# Mutating an antibody Fv against a DUF1653 domain-containing protein

The site on this DUF1653 domain-containing protein mixes lysines and acidic residues with aromatic and aliphatic side chains, spread over strands and loops. A binder must cover the nonpolar surface while compensating the polar groups that it strips of water. All structures and binding effects described here are computed rather than measured.

Target sequence: MREIKIGGKYKHYKGNLYEVIMVARDSDNPKRELVVYRGLYDSPEFGKNPVWVRSKEDFLAKVTEDGKTFFKFEEVMRKTE

Starting Fv: VH: QVQLVQSGAEVKKPGSSVKVSCKASGGTFNGYENSWVRQAPGQGLEWMGWIVTQIDSTNYAQKFQGRVIITADESSNTAYMELNSLKSEDTAVYYCAKFLPGPEHPSSKESDEQLVIWGQGTMVTVSS VL: DIVLTQTPLSLPVSLGDQASISCRSSQSFLDIKGPTYHHWYLQKPGQSPKLLIYKVSNRASGVPDRFSGSGSGTDFTLKISRVEAEDLGVYFCSQYLILEYWTFGAGTKLELK

Computed backbone of the complex, before any changes:
């Protein structure tokens, strides 16, 4: 199982970039972890760097598209220059 | 509607350098990747590299590694491509291209057509 | 790096002809990790390339239904059922992996006989 890096940057498979802010616990079900993350984009509807939440399991999940399976969110590593 | 406007044509001597600018204007600008692609006369398209300032990262095609420097100034919405040690075979039209972001809502079921906006191109001629 | 080989490089046609353009990848798209997109572009003289087909077979907005794309693995095809004058130009296949690489075939010039 992959680790979520707080402050890590992730690409969503549809092309947007995100940064993980924190991982929280659902107070009604504390074993359920929630990833709080922000978009690295400006949204006319949702403002600058909108903040989102989803379950840790969903954040780490894979998707299947066109016969290929890959991560919904994949960490983007800074390339050495 | 976002538009990419590039700097004007240049004539250069072998061994020199060129720096082409690409300014984004108009509409809501949310692109994440700025790529540079060149096209020699009568030839195909050749990707040179990209910059993504959101992750402080660049990536260059192996052919151009060591000769190309891609930078960006987010405050002016301008990207730059510098190509050093010019040779006659570097004569080409240089395009900037900007990838628009995916759907703003991360759970959107909308089409994931990856839209690219191209600049008008900058002719760089390298001649003795 | 991935190499895309287009054939033919020149395709002379008469208006109304069917045209078929092939693009072969040096690596199967099924073997490439992550979302990889096979696209077709049309470039007319003096213009920037325009997206024609995205993700193998989907027509971009405003593209007539006489254009179709197909393929899988290493082999991809663009077909035009009835060539019109506005279709003349150079067709490029490409492969794009988000935040990794962007590569193009050498192009196929669709031109009148």
């Amino acid at each position: 199982m992959r680790e979520i890096k707080i402050g890590g940057k992730y690409k969503h498979y549809k092309g947007n970039l995100y940064e993980v802010i924190m991982v929280a616990r659902d107070s009604d079900n504390p074993k359920r972890e929630l990833v709080v993350y922000r978009g690295l984009y400006d949204s006319p509807e949702f403002g600058k760097n909108p903040v989102w939440v989803r379950s840790k399991e969903d954040f780490l999940a894979k998707v299947t598209e066109d016969g290929k399976t890959f991560f919904k969110f994949e960490e983007v590593m800074r390339k050495t220059e | 509607q976002v538009q990419l406007v590039q700097s004007g044509a240049e004539v250069k001597k072998p061994g020199s350098s060129v720096k082409v600018s690409c300014k984004a204007s108009g509409g809501t600008f949310n692109g994440y990747e700025n790529s540079w692609v060149r096209q020699a006369p009568g030839q195909g398209l050749e990707w040179m590299g990209w910059i993504v300032t959101q992750i402080d990262s660049t990536n260059y095609a192996q052919k151009f590694q060591g000769r190309v420097i891609i930078t960006a100034d987010e405050s002016s919405n301008t990207a730059y491509m510098e190509l050093n040690s010019l040779k006659s075979e570097d004569t080409a039209v240089y395009y900037c291209a900007k990838f628009l972001p995916g759907p703003e809502h991360p759970s959107s079921k909308e089409s994931d057509e990856q839209l690219v906006i191209w600049g008008q191109g900058t002719m760089v001629t390298v001649s003795s | 790096d991935i190499v895309l080989t287009q054939t033919p490089l020149s395709l002379p046609v008469s208006l109304g002809d069917q045209a078929s353009i092939s693009c072969r990848s040096s690596q199967s798209f099924l073997d490439i990790k992550g979302p990889t997109y096979h696209h077709w572009y049309l470039q007319k003289p003096g213009q920037s390339p325009k997206l024609l087909i995205y993700k193998v077979s989907n027509r971009a907005s405003g593209v007539p239904d006489r254009f179709s794309g197909s393929g899988s693995g290493t082999d991809f095809t663009l077909k035009i059922s009835r060539v019109e004058a506005e279709d003349l130009g150079v067709y490029f296949c490409s492969q794009y992996l988000i935040l990794e690489y962007w590569t193009f075939g050498a192009g196929t010039k669709l031109e009148l006989k």

Numbering is sequential along each chain. Binder residues are labelled heavy-chain or light-chain, and unlabelled residues belong to the target. Each candidate is compared with the parent, the best design so far.

## 1. Heavy-chain G102Y + light-chain Y37G

Heavy-chain Gly102 in CDR-H3 makes a backbone hydrogen bond to Asn16, and light-chain Tyr37 in CDR-L1 bonds to the Tyr13 backbone. Introducing both mutations is predicted to leave binding intact, and the parent stays. The new tyrosine keeps the Asn16 bond and rests against Lys14, while the glycine loses the Tyr13 bond, so gain and loss may cancel.

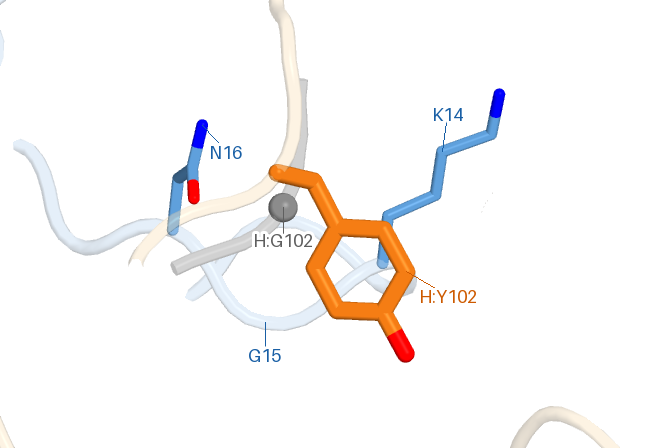
Heavy-chain G102Y, with the old side chain gray, the new one orange, and target Lys14, Gly15 and Asn16 blue. Dashes in these pictures mark polar contacts in a single prediction; the discussion ignores those that don't recur across predictions.

## 2. Heavy-chain D56N + H105R

Heavy-chain Asp56 in CDR-H2 touches Arg78, and heavy-chain His105 in CDR-H3 lies against Phe46 and Trp52. After these mutations, predicted affinity holds, and neither is retained. Both replacements keep the same partners, suggesting that these contacts tolerate a change of charge.

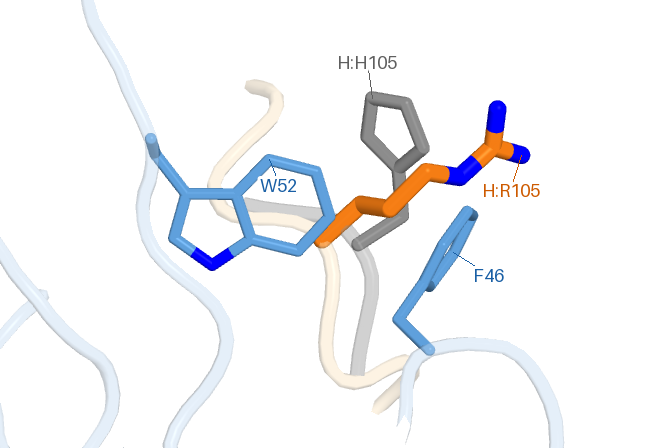
Heavy-chain H105R with target Phe46 and Trp52.

## 3. Heavy-chain S107R + light-chain P35S

Heavy-chain Ser107 in CDR-H3 hydrogen-bonds to Arg54, and light-chain Pro35 in CDR-L1 sits against Tyr13 and Phe70. The mutant shows diminished binding in the model. The arginine finds no stable partner, perhaps repelled by Arg54. The new serine trades aromatic packing for a bond to the Tyr13 backbone, and neighbouring bonds to Lys68 disappear. Either mutation could be responsible.

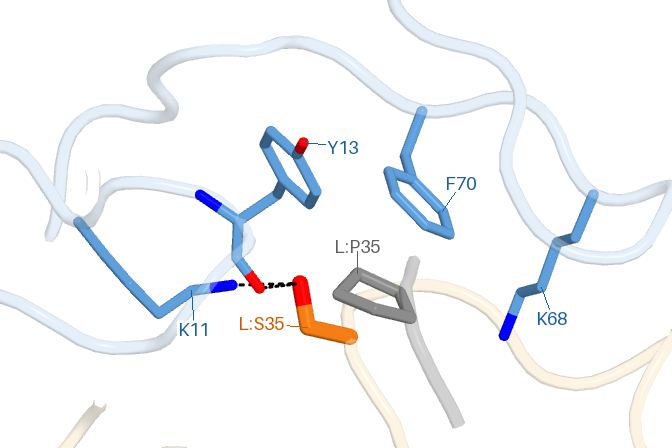
Light-chain P35S with target Lys11, Tyr13, Lys68 and Phe70.

## 4. Heavy-chain I55L + H105Y

Heavy-chain Ile55 in CDR-H2 contacts Lys9 and Val76, while heavy-chain His105 meets Phe46 and Trp52. When both mutations enter the parent, predicted binding improves, and this candidate becomes the parent. Both residues keep their partners, with leucine also reaching Leu17 and tyrosine adding a hydrogen bond to Glu45. Fuller hydrophobic packing, the new bond or both may account for the gain.

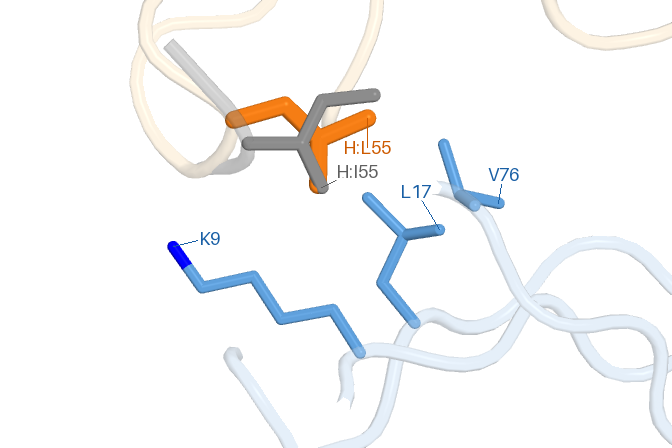
Heavy-chain I55L with target Lys9, Leu17 and Val76.

## 5. Heavy-chain F29Y + light-chain Y37L

Heavy-chain Phe29 in CDR-H1 has no lasting target contact, whereas light-chain Tyr37 bonds to the Tyr13 backbone. With this pair, the Fv is expected to bind about as well as before, and the parent stays. The new tyrosine only grazes Asp42, and the leucine loses the Tyr13 bond, which again appears dispensable.

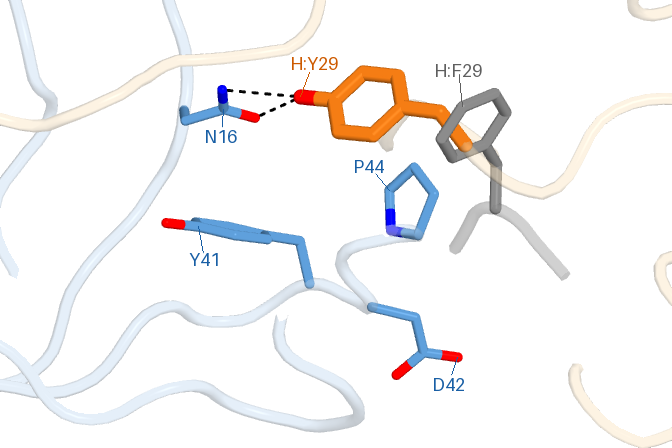
Heavy-chain F29Y with target Asn16, Tyr41, Asp42 and Pro44.

## 6. Light-chain G34T + T36S

In CDR-L1, light-chain Gly34 and light-chain Thr36 both hydrogen-bond to Lys68, the glycine through its backbone. Predicted affinity for this candidate is severely compromised. Serine preserves its bond, but the new threonine loses the backbone bond and merely brushes Lys11, Lys68 and Phe70. A branched residue may not fit a loop shape that glycine allows, although the mutations are not tested separately.

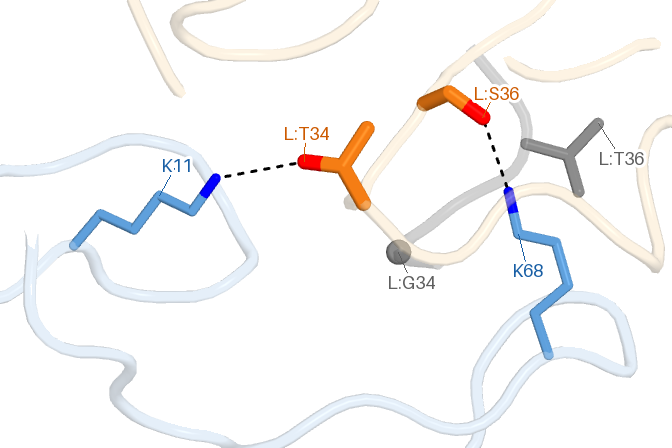
Light-chain G34T + T36S with target Lys11 and Lys68, the old binder superimposed on the new pose.

## 7. Light-chain F29L

Light-chain Phe29 in CDR-L1 makes a backbone hydrogen bond to Lys68. Introducing F29L is predicted to leave binding intact, and the parent stays. Leucine makes the same bond, plausibly because a main-chain contact does not need the ring.

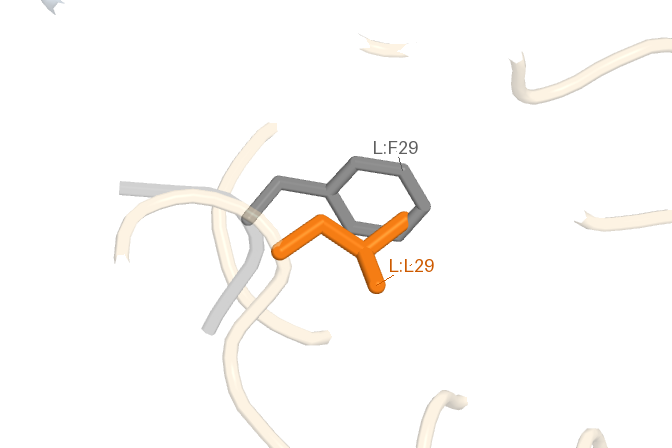
Light-chain F29L, with no target residue close enough to be drawn.

## 8. Heavy-chain Y32W

In the parent, heavy-chain Tyr32 in CDR-H1 bonds to the Gly15 backbone and lies along Gly15, Asn16 and Leu17. As a result of Y32W, computed affinity decreases. Tryptophan holds none of these contacts, probably because it is bulkier and lacks the hydroxyl.

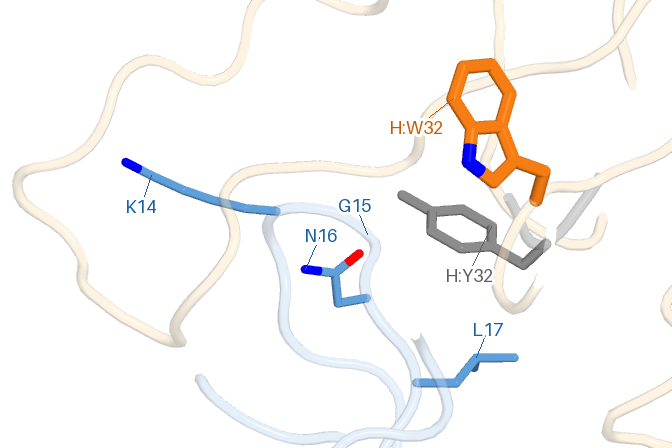
Heavy-chain Y32W with target Lys14, Gly15, Asn16 and Leu17.

## 9. Heavy-chain Y32E + Q114L

Heavy-chain Tyr32 covers Gly15 through Leu17, while heavy-chain Gln114 in CDR-H3 has no persistent target partner. The mutant's predicted binding is diminished. Neither replacement engages the target. Loss of the tyrosine's packing and bond is the likelier cause, though an indirect effect of Q114L remains possible.

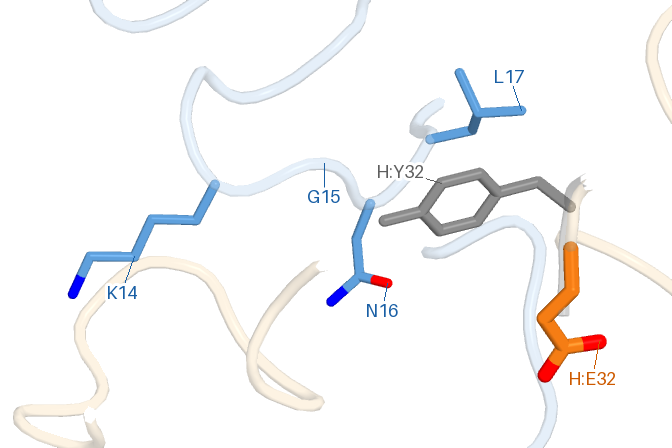
Heavy-chain Y32E with target Lys14, Gly15, Asn16 and Leu17.

## 10. Light-chain P35Q + L99F

Light-chain Pro35 contacts Tyr13 and Phe70, and light-chain Leu99 in CDR-L3 contacts Lys11 and Val76. When the pair is introduced into the parent, modelled binding is greatly weakened. Glutamine keeps Phe70 and bonds to Glu65 but leaves Tyr13, while phenylalanine exchanges Val76 for Leu17. The cost may come from losing proline's rigidity, from a poorly fitting ring or from both.

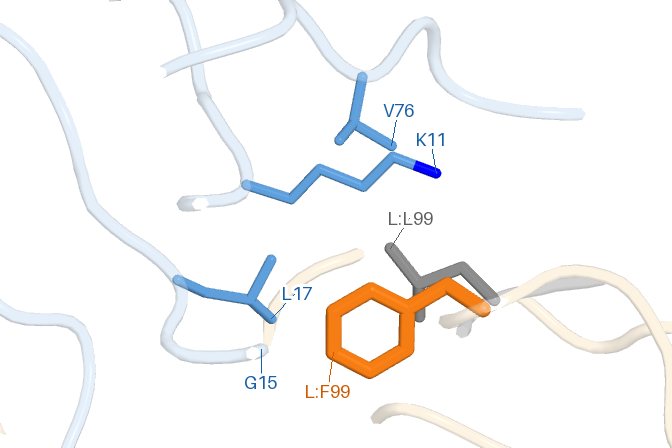
Light-chain L99F with target Lys11, Gly15, Leu17 and Val76.

## 11. Heavy-chain E104D

Heavy-chain Glu104 in CDR-H3 touches Tyr41 and Ser43, bonding to Ser43 and, through its backbone, to Tyr18. With E104D, the Fv is predicted to bind better and becomes the parent. Aspartate hydrogen-bonds to His12, Asn16 and Tyr18 and nestles against His12 and Tyr18. With the charge unchanged, the shorter side chain probably fits this polar cluster better.

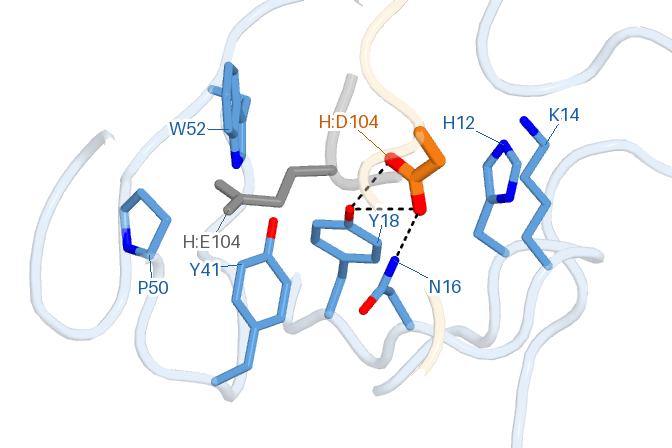
Heavy-chain E104D with target residues including His12, Asn16, Tyr18 and Tyr41.

## 12. Heavy-chain F99R + light-chain F29L

Heavy-chain Phe99 in CDR-H3 only skims Lys14 and Gly15, and light-chain Phe29 bonds through its backbone to Lys68. Predicted affinity for this candidate is improved, and both mutations are carried forward. Arginine lies against Gly15 and bonds to its backbone, while leucine keeps the Lys68 bond. Because F29L alone is neutral in an earlier parent, the gain probably comes from arginine, a long hydrogen-bond donor.

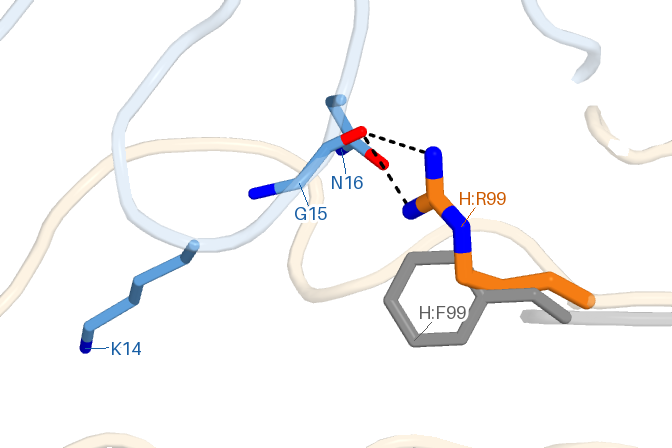
Heavy-chain F99R with target Lys14, Gly15 and Asn16.

## 13. Heavy-chain L55Y + P106S

Heavy-chain Leu55 now contacts Leu17 and Val76, and heavy-chain Pro106 in CDR-H3 rests on His12. As a result of these mutations, computed affinity falls sharply. Tyrosine reaches Lys9, Leu17 and Arg78 but leaves Val76, and serine loses His12. Poorer aliphatic packing and a looser CDR-H3 are both plausible causes.

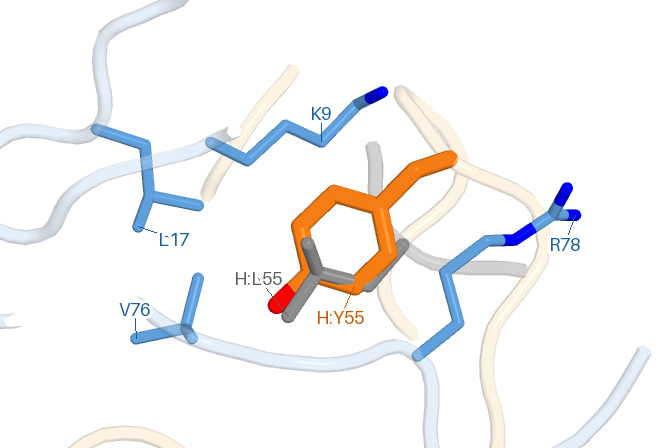
Heavy-chain L55Y with target Lys9, Leu17, Val76 and Arg78.

## 14. Heavy-chain N30G + Y32F

Heavy-chain Asn30 in CDR-H1 touches Asp42 and bonds to its backbone. Heavy-chain Tyr32 now contacts Asn16, Leu17 and Leu40, bonding to the backbones of both leucines. The mutant's predicted binding is greatly diminished. Glycine loses Asp42, and phenylalanine meets Asn16 and Tyr41 without hydrogen bonding. The missing bonds probably matter, but the loss cannot be assigned to one mutation.

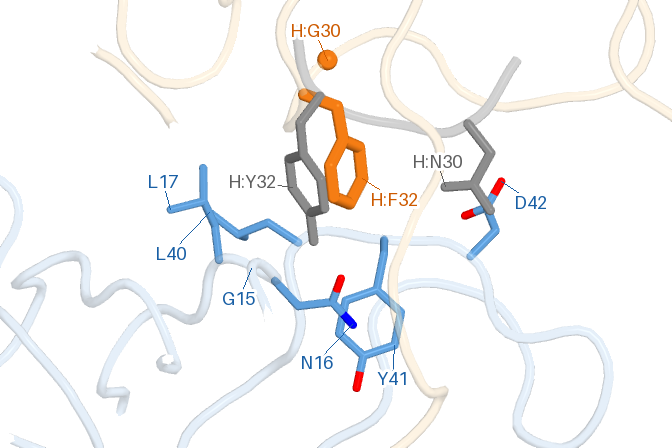
Heavy-chain N30G + Y32F with target residues including Asn16, Leu17, Leu40, Tyr41 and Asp42.

## 15. Heavy-chain Y32L

Heavy-chain Tyr32 bridges the Leu17 and Leu40 backbones and touches Asn16. When Y32L is introduced into the parent, predicted binding is weakened. Leucine retains only packing against Leu17, and heavy-chain Asn30 loses Asp42. Hydrophobicity alone seems unable to replace the ring and hydroxyl.

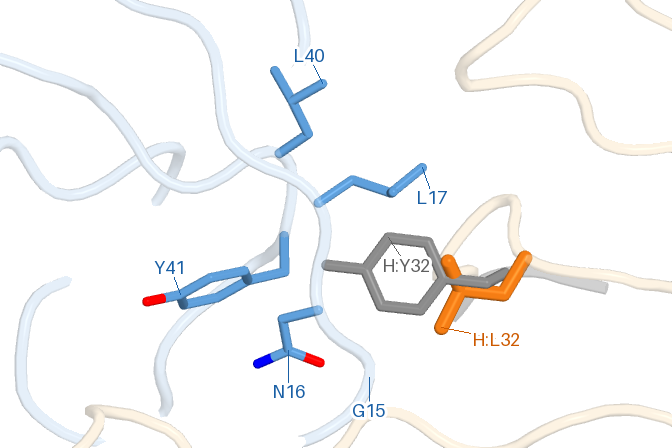
Heavy-chain Y32L with target Gly15, Asn16, Leu17, Leu40 and Tyr41.

## 16. Heavy-chain Y32L + light-chain L29W

Heavy-chain Tyr32 engages Asn16, Leu17 and Leu40, and light-chain Leu29 makes a backbone bond to Lys68. With this pair, the Fv is expected to bind far worse. The new leucine again touches only Leu17. Tryptophan keeps the backbone bond and adds packing against Asp66 and Lys68, but light-chain Thr36 loses its Lys68 bond. The drop exceeds that of Y32L alone, suggesting that the bulky ring disturbs CDR-L1.

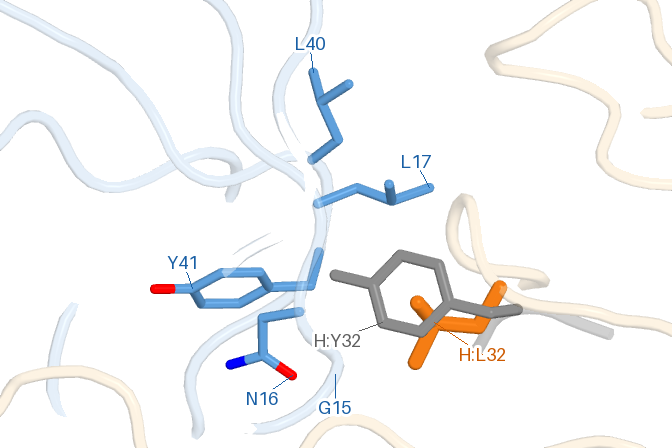
Heavy-chain Y32L with target Gly15, Asn16, Leu17, Leu40 and Tyr41.

## The best design and what the target wants

Candidate 12 is the best overall, carrying heavy-chain I55L + F99R + E104D + H105Y and light-chain F29L. It is predicted to bind far better than the starting Fv, through a confidently modelled interface.

Final Fv: VH: QVQLVQSGAEVKKPGSSVKVSCKASGGTFNGYENSWVRQAPGQGLEWMGWIVTQLDSTNYAQKFQGRVIITADESSNTAYMELNSLKSEDTAVYYCAKRLPGPDYPSSKESDEQLVIWGQGTMVTVSS VL: DIVLTQTPLSLPVSLGDQASISCRSSQSLLDIKGPTYHHWYLQKPGQSPKLLIYKVSNRASGVPDRFSGSGSGTDFTLKISRVEAEDLGVYFCSQYLILEYWTFGAGTKLELK

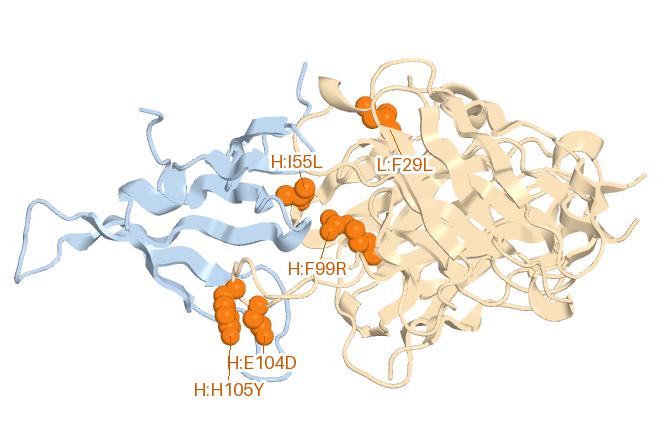
The final complex, with the target pale blue, the binder pale orange and side chains that differ from the start as orange spheres.

The predictions favor a heavy chain that hydrogen-bonds to the target's backbone, with heavy-chain Tyr32 at Leu17 and Leu40, heavy-chain Arg99 at Gly15 and possibly heavy-chain Asn30 at Asp42. They also favor the short acidic heavy-chain Asp104 near Tyr18, although its exact partners vary between models. Heavy-chain Leu55 against Leu17 and Val76 and heavy-chain Tyr105 against Trp52 are supported as a pair.

On the light chain, the predictions favor preserving the CDR-L1 hydrogen bonds around Lys68, while light-chain Tyr37 appears replaceable. Light-chain Gly34, light-chain Pro35, light-chain Leu99, heavy-chain Pro106 and heavy-chain Ser107 seem worth keeping, though the evidence comes only from paired mutations. The predictions argue against replacing heavy-chain Tyr32 and, more tentatively, against putting bulky rings where leucines already fit.